# Interface swaps in a nanobody against a Bacteroidales winged helix-turn-helix protein

The starting design is a 122-residue nanobody (VHH) modelled against a winged helix-turn-helix domain-containing protein from Bacteroidales. All structures and outcomes here come from computation, not measurement.

Target sequence: MMDREVIGLNAGLVWNALNNSEEKLTLKGLKKVTKLKDKELYAAIGWLSREDKISIEEVEGGDLLIGLI

Starting nanobody: QVQLVESGGALVQPGGSLRLSCAASGFTGDNSRERWYRQAPGKEREWVAGISHGSGRKSYEDSVEGRFTISRDDARNTVYLQMNSLKPEDTAVYYCTKEFYPPHPFSADEYWGQGTQVTVSS

This is the structural model for those sequences.
């Protein structure tokens, strides 16, 4: 069950993955590092985006590239 | 508690350089991210640059990329912003921040300094 508490914990996993990476990560890269499922990952990214913590860029092929601001 | 003190702000001519410092005291933790923000009179505060403690990855706002460099000296617990090729539009109060995420127990999730004034004019 994905509720506010779980989404917040997953946002922390994503933030830490980004903070420890030497490069911005794609959605695919974030899935590999965090082991989150698509639903969990998108919710965590939404959480961080609402807090103004990340940049989101669209790259070639329609993938997303994500980094900490 | 973490306290941040900015310094290095000054009046400088266009094309000049300045180095801002942000000295941290208190508990600093290992998994943090430091940022510089600036705010010009009558404008919203804007992000300028960031550096991750863990990876050392740096990021910059587009208008300063290539001119500004963020760096960290862990021995002095200090973050720097080297500003080159300064322009009048860089005039602002510059603030440093330090963020932990998730927030540490018994601490705030983000800390701010008091700011240092940079003025670029002839």
């Amino acid at each position: 069950m994905m509720d506010r508490e779980v989404i917040g914990l997953n946002a922390g996993l994503v933030w830490n993955a980004l903070n420890n990476s030497e490069e911005k990560l794609t959605l695919k890269g974030l899935k590999k590092v965090t082991k989150l499922k698509d639903k969990e990952l998108y919710a965590a990214i939404g959480w961080l985006s609402r807090e103004d913590k990340i940049s989101i860029e669209e790259v070639e092929g329609g993938d997303l590239l994500i980094g900490l601001i | 508690q973490v306290q941040l003190v900015e310094s290095g702000g000054a009046l400088v001519q266009p094309g000049g350089s300045l180095r801002l410092s942000c000295a941290a005291s208190g508990f600093t933790g290992d998994n943090s991210r430091e940022r510089w923000y600036r705010q010009a009179p009558g404008k919203e505060r804007e992000w300028v640059a960031g550096i991750s403690h863990g990876s050392g990855r740096k990021s910059y706002e587009d208008s300063v990329e290539g001119r500004f460099t963020i760096s960290r000296d862990d021995a002095r617990n200090t973050v720097y912003l080297q500003m080159n090729s300064l322009k009048p539009e860089d005039t602002a109060v510059y603030y440093c921040t330090k963020e932990f995420y998730p927030p540490h127990p018994f601490s705030a999730d983000e800390y701010w300094g008091q700011g240092t004034q940079v003025t670029v004019s002839s």

Residues are numbered sequentially along each chain, without an antibody scheme. In the binder's CDR1, Asn31 and Ser32 meet the target helix around Asn19, while Arg33 and Arg35 reach the end of the target chain at Leu68 and Ile69. CDR2 follows the target from Asn19 into the loop carrying Glu22 and Glu23. In CDR3, binder Glu99 and Tyr101 lie against target Trp15 and Lys53.

## S32G+R33G+Y101N+P102E

Predicted binding under S32G+R33G+Y101N+P102E is impaired, and the starting design remains the running best. The candidate cannot be placed reliably on the target. It removes binder Arg33 and Tyr101, which both cover target Trp15, a plausible cost that cannot be separated from the other swaps.

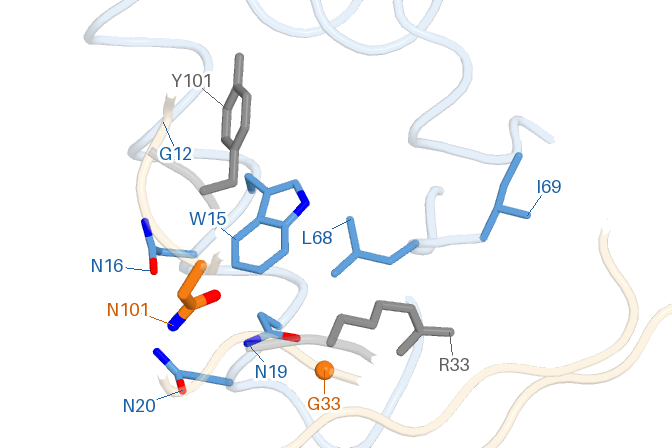
Y101N and R33G are overlaid on the earlier pose, with old side chains gray, new ones orange, and target residues including Trp15, Asn16 and Leu68 blue. Dashes in these pictures mark polar contacts in a single prediction; the text follows the consensus of the predictions, so the two can differ.

## Y101V

The swap Y101V is predicted to stabilize binding and is carried forward. Binder Tyr101 spans target Gly12, Trp15, Leu48 and Lys53 and hydrogen-bonds to target Asn16, Trp47 and Glu51. Valine rests only against Trp15 and Asn16, but binder Pro105 now reaches target Gly8 and Trp47, and binder Phe106 reaches target Arg4. The benefit may therefore come from how the rest of CDR3 settles.

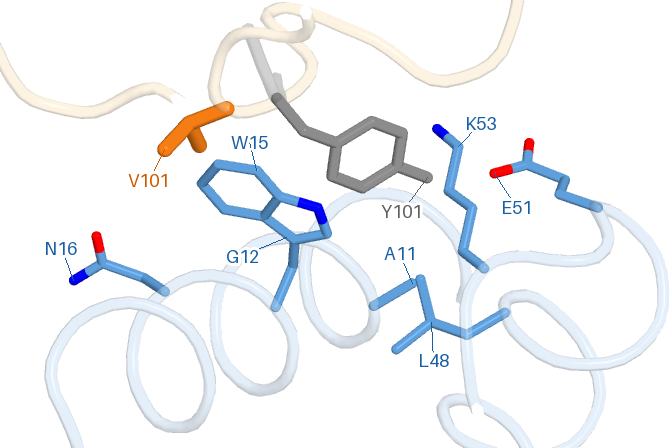
Y101V is shown beside target Gly12, Trp15, Asn16 and Glu51.

## N31M+R35K+S52P+S59R

The N31M+R35K+S52P+S59R candidate is judged far worse than the running best in predicted binding. Its position on the target is uncertain. Binder Asn31 and Ser52 both hydrogen-bond to target Asn19, which methionine and proline are poorly equipped to do, and lysine may not reproduce the hold of binder Arg35 on target Ile69. Any of these could contribute.

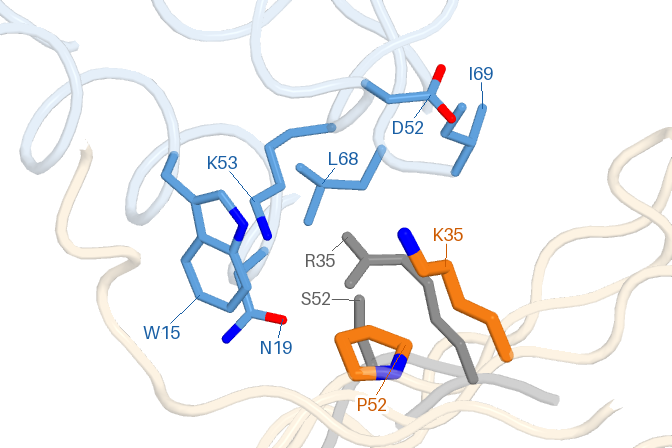
R35K and S52P are shown with target Asn19 and Ile69.

## N31S

The binder with N31S is predicted to underperform the running best. Binder Asn31 bridges target Asn16 and Asn19 with hydrogen bonds, whereas serine keeps only the bond to Asn19. The shorter hydroxyl side chain probably cannot span this turn of helix as an amide does.

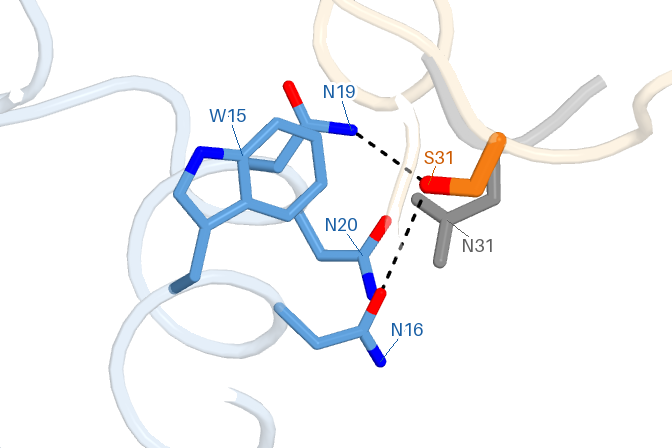
N31S is shown beside target Asn16 and Asn19.

## S32N+G54L+S55Y+R57N

With S32N+G54L+S55Y+R57N, modelled binding falls far below that of the running best. No dependable arrangement of the complex emerges. Before the swaps, binder Ser55 hydrogen-bonds to the target backbone at Asn19 and Ser21, and binder Arg57 lies along target Glu22 and Glu23. Leucine and tyrosine may crowd this close approach, although their effects are not isolated.

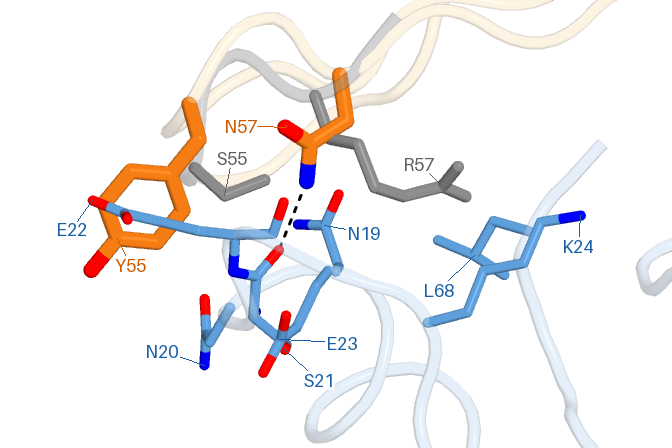
S55Y and R57N are shown along target Asn19 through Lys24.

## S32I

Computed binding under S32I is impaired. The backbone of binder Ser32 hydrogen-bonds to target Asn19, but isoleucine only grazes that residue, and neighboring binder Asn31 loses its bonds to target Asn16 and Asn19. A bulky, branched side chain seems to displace this stretch of CDR1.

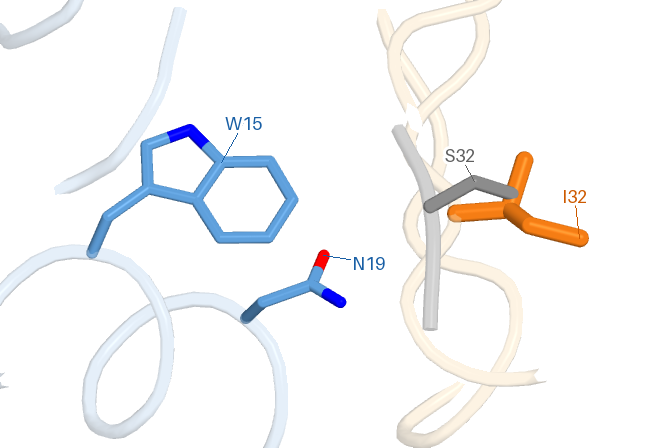
S32I is shown with target Trp15 and Asn19.

## S32R+R33K+R35M+V101I

The combination S32R+R33K+R35M+V101I is predicted to be strongly destabilizing for binding. The model yields no trustworthy placement. Binder Arg33 and Arg35 hydrogen-bond to the end of the target backbone in the running best, and losing both guanidinium groups is a likely cost, though the other swaps may add to it.

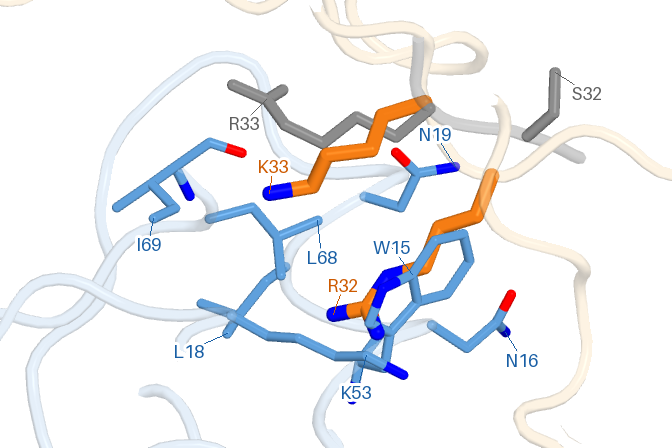
R33K and S32R are overlaid on the earlier pose near target Trp15, Asn19, Leu68 and Ile69.

## S32N

Against the running best, the S32N candidate is judged worse in predicted binding. Asparagine loses the backbone hydrogen bond to target Asn19 and makes only glancing contact with it and target Trp15. Since polar asparagine and nonpolar isoleucine both lose this bond, size probably matters more than polarity at binder position 32.

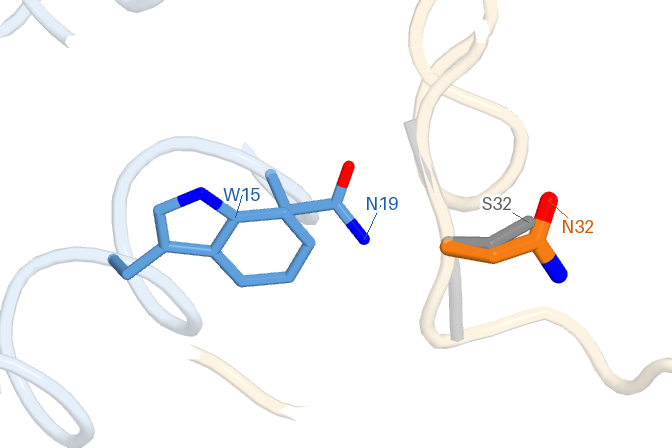
S32N is shown with target Trp15 and Asn19.

## V101I

The binder with V101I is expected to roughly match the running best, so valine stays. Isoleucine keeps contact with target Trp15 and trades target Asn16 for Gly12. Binder Phe106 gains target Trp47, while binder Pro105 leaves target Gly8 and Trp47 and binder Arg33 leaves Trp15. These gains and losses appear to cancel.

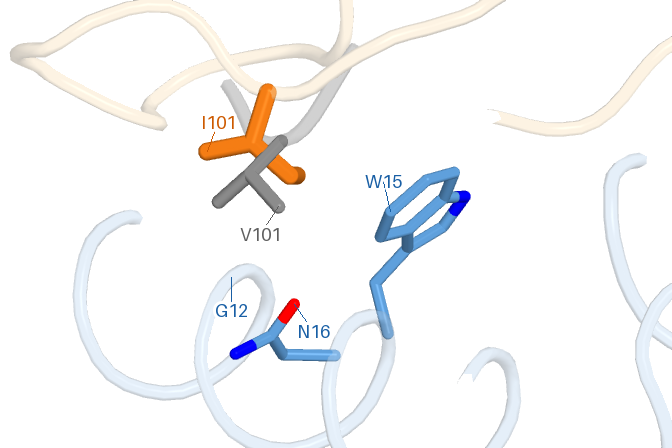
V101I is shown beside target Gly12, Trp15 and Asn16.

## R35Q

Predicted binding of the R35Q candidate falls far short of the running best. Binder Arg35 lies against target Ile69 and hydrogen-bonds to its backbone, and with glutamine the binder has no well-defined placement. Glutamine can also donate hydrogen bonds, which suggests that arginine's reach or positive charge is what counts.

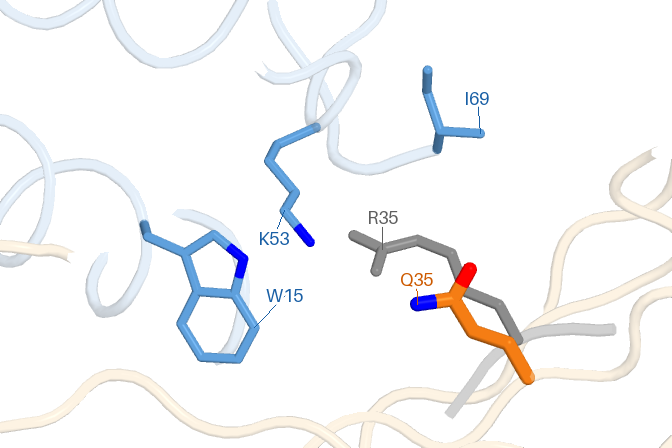
R35Q is shown with target Trp15, Lys53 and Ile69.

## E99R

Modelled binding under E99R is severely impaired. Binder Glu99 hydrogen-bonds to target Trp15 and forms a salt bridge with target Lys53. The arginine candidate cannot be positioned with confidence, but a long cation beside Lys53 would plausibly bring both repulsion and crowding.

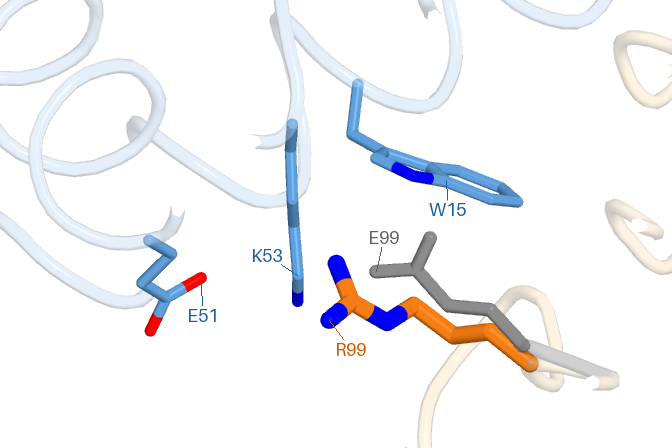
E99R is overlaid on the earlier pose near target Trp15, Glu51 and Lys53.

## R35M

The swap R35M is predicted to destabilize binding. The bound arrangement is again uncertain. Methionine offers a long, flexible chain but cannot replace arginine's hydrogen bond to the backbone of target Ile69, so nonpolar bulk appears insufficient. The contacts do not explain why the penalty is smaller than with glutamine.

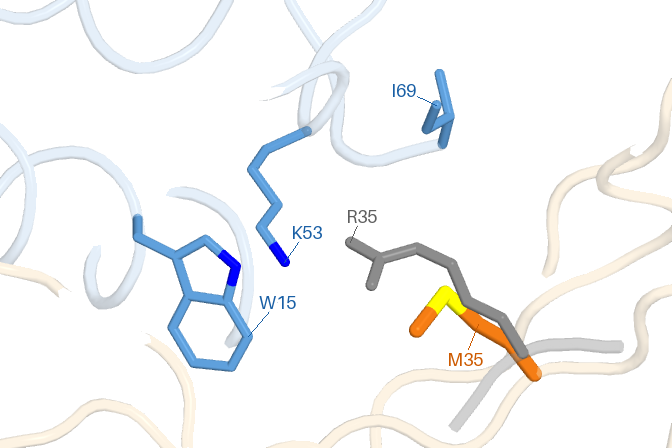
R35M is shown with target Trp15, Lys53 and Ile69.

## E99L

The E99L candidate is judged worse than the running best in computed binding. Leucine still touches target Trp15 and Lys53 but forms neither the hydrogen bond nor the salt bridge. Binder Arg35 and Tyr37 gain bonds to target Asp52, while binder Ser32 loses its bond to target Asn19 and binder Ser55 loosens from target Asn20 and Ser21. The binder may be shifting toward one edge of the site at the expense of the other.

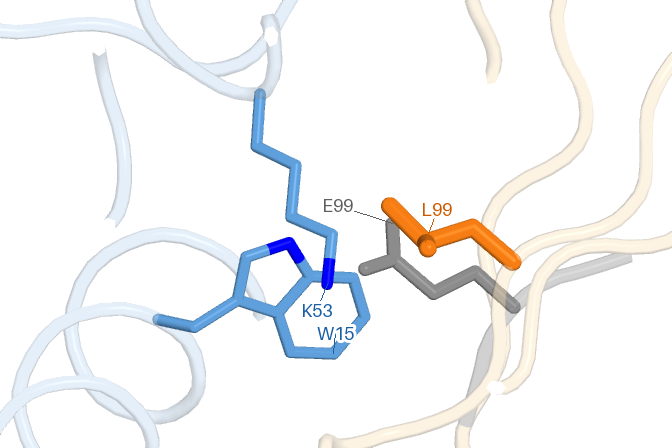
E99L is shown beside target Trp15 and Lys53.

## N31D

The binder with N31D is expected to bind less well than the running best. Aspartate loses the hydrogen bonds to target Asn16 and Asn19. Binder Ser32 also loses its bond to Asn19, and binder Pro105 leaves target Gly8. Because aspartate has nearly the shape of asparagine, the missing amide donor or the added charge is the likely cause.

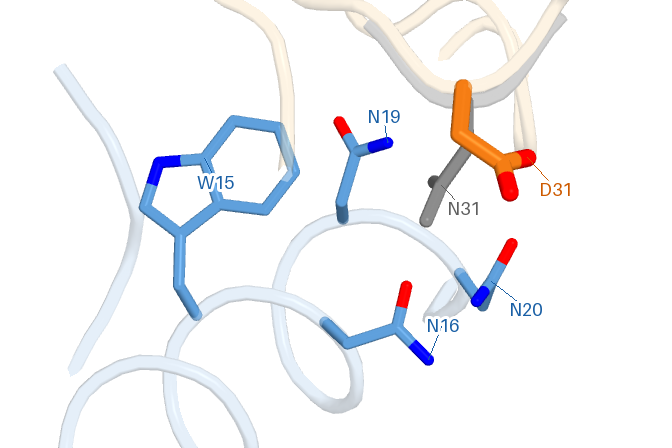
N31D is shown with target Trp15, Asn16 and Asn19.

## E99S+V101W+F106G+D109Y

Predicted binding with E99S+V101W+F106G+D109Y parallels that of the running best, and the swaps are not kept. Binder Trp101 spreads over target Ala11, Gly12, Trp15 and Leu48. Meanwhile, the salt bridges from binder Glu99 and Asp109 to target Lys53 disappear, as does the packing of binder Pro105 and Phe106. The broad ring may offset those losses, but it is not tested alone.

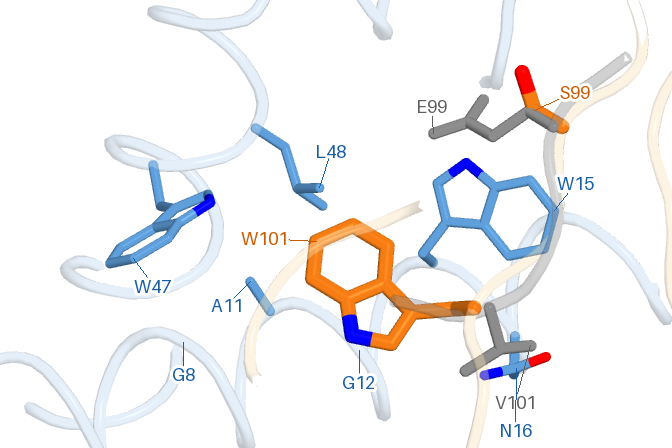
V101W and E99S are shown with target Ala11, Gly12, Trp15 and Leu48.

## R57F

Predicted binding under R57F is improved, and this candidate becomes the running best. Binder Arg57 lies along target Glu22 and Glu23 without a salt bridge and hydrogen-bonds to the backbone of target Leu68. Phenylalanine extends the loop contact to target Lys24, and binder Ser59 takes over the bond to Leu68. Although the loop is charged, its backbone and methylene groups seem to offer a surface that suits a flat ring.

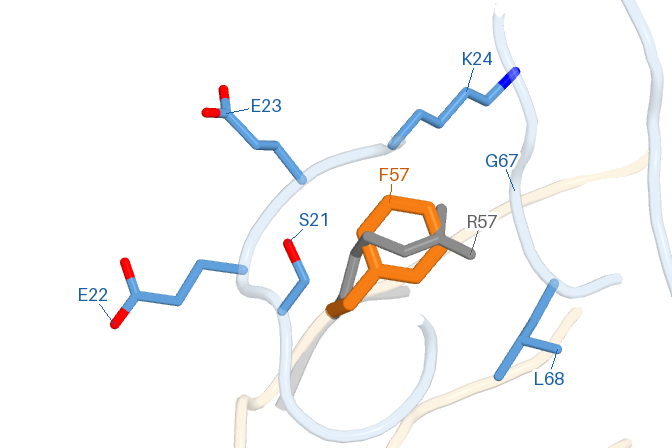
R57F is shown beside target Glu22, Glu23, Lys24 and Leu68.

## E99T+F100I+V101Y+P105S

The combination E99T+F100I+V101Y+P105S is predicted to stabilize binding and is carried forward. Binder Thr99 stays against target Trp15 but gives up the hydrogen bond to it and the salt bridge to target Lys53. Binder Tyr101 covers target Ala11, Gly12 and Trp15, bonding to the backbone of target Gly8 and, through its own backbone, to target Asn16. Binder Ser105 only brushes the helix that proline rested on, and position 100 makes no lasting contact before or after.

Elsewhere, binder Arg35 moves its hydrogen bond from the backbone of target Ile69 to that of target Asp52, binder Tyr37 also bonds to Asp52, and binder Phe106 gains target Glu5. Tyrosine sits differently than in the starting design, so its value probably depends on its neighbors. No single swap can take the credit.

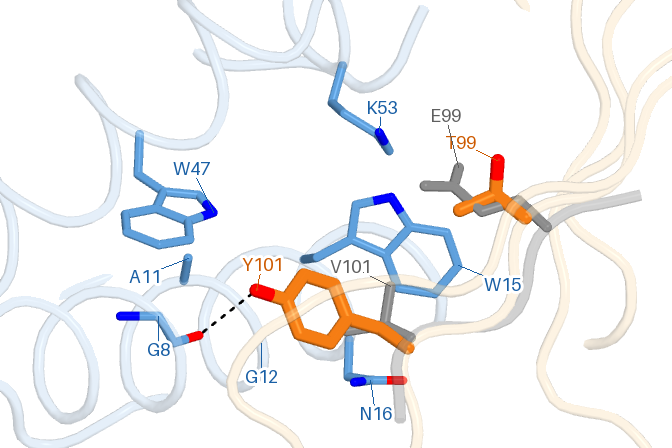
V101Y and E99T are shown with target Gly8, Gly12, Trp15, Asn16 and Lys53.

## The accumulated swaps: R57F+E99T+F100I+P105S

The best design overall carries R57F+E99T+F100I+P105S, with position 101 back at tyrosine. Its predicted binding is far better than that of the start, and its interface is modelled with confidence.

Final nanobody: QVQLVESGGALVQPGGSLRLSCAASGFTGDNSRERWYRQAPGKEREWVAGISHGSGFKSYEDSVEGRFTISRDDARNTVYLQMNSLKPEDTAVYYCTKTIYPPHSFSADEYWGQGTQVTVSS

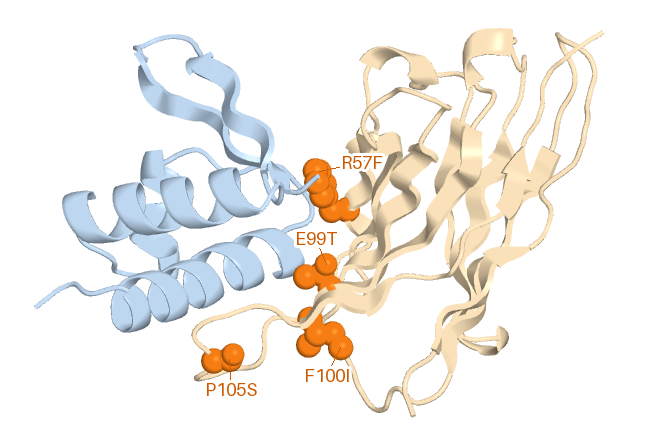
The whole final complex shows the target in pale blue and the binder in pale orange, with side chains that differ from the start as orange spheres.

## What this target wants from a binder

The predictions favor compact, neutral hydrogen-bonding residues around target Asn16 and Asn19. Binder position 31 does better with asparagine than with serine or aspartate, and position 32 does better with serine than with the larger residues tried. Binder Ser52 and Ser55 extend this network, though they are changed only alongside other swaps.

At the end of the target chain, the predictions favor keeping binder Arg35, for which neither glutamine nor methionine substitutes, and probably Arg33, which is never swapped alone. Binder framework residues help here, with Trp47 against target Ile69 and Tyr37 bonded to target Asp52. Along the target loop from Glu22 to Lys24, phenylalanine is preferred to arginine at binder position 57.

The target helix face around Gly12 and Trp15 suits a hydrophobic or aromatic residue at binder position 101, with the best size apparently set by the rest of CDR3. In the final design, binder Phe106 covers the same helix at Glu5, Gly8 and Leu9. Binder position 99 accepts glutamate or, with accompanying swaps, a small hydroxyl residue, and target Lys53 ends up paired with binder Glu110. The predictions argue against arginine or leucine at 99, added bulk at 32, and loss of the amide at 31 or the arginine at 35.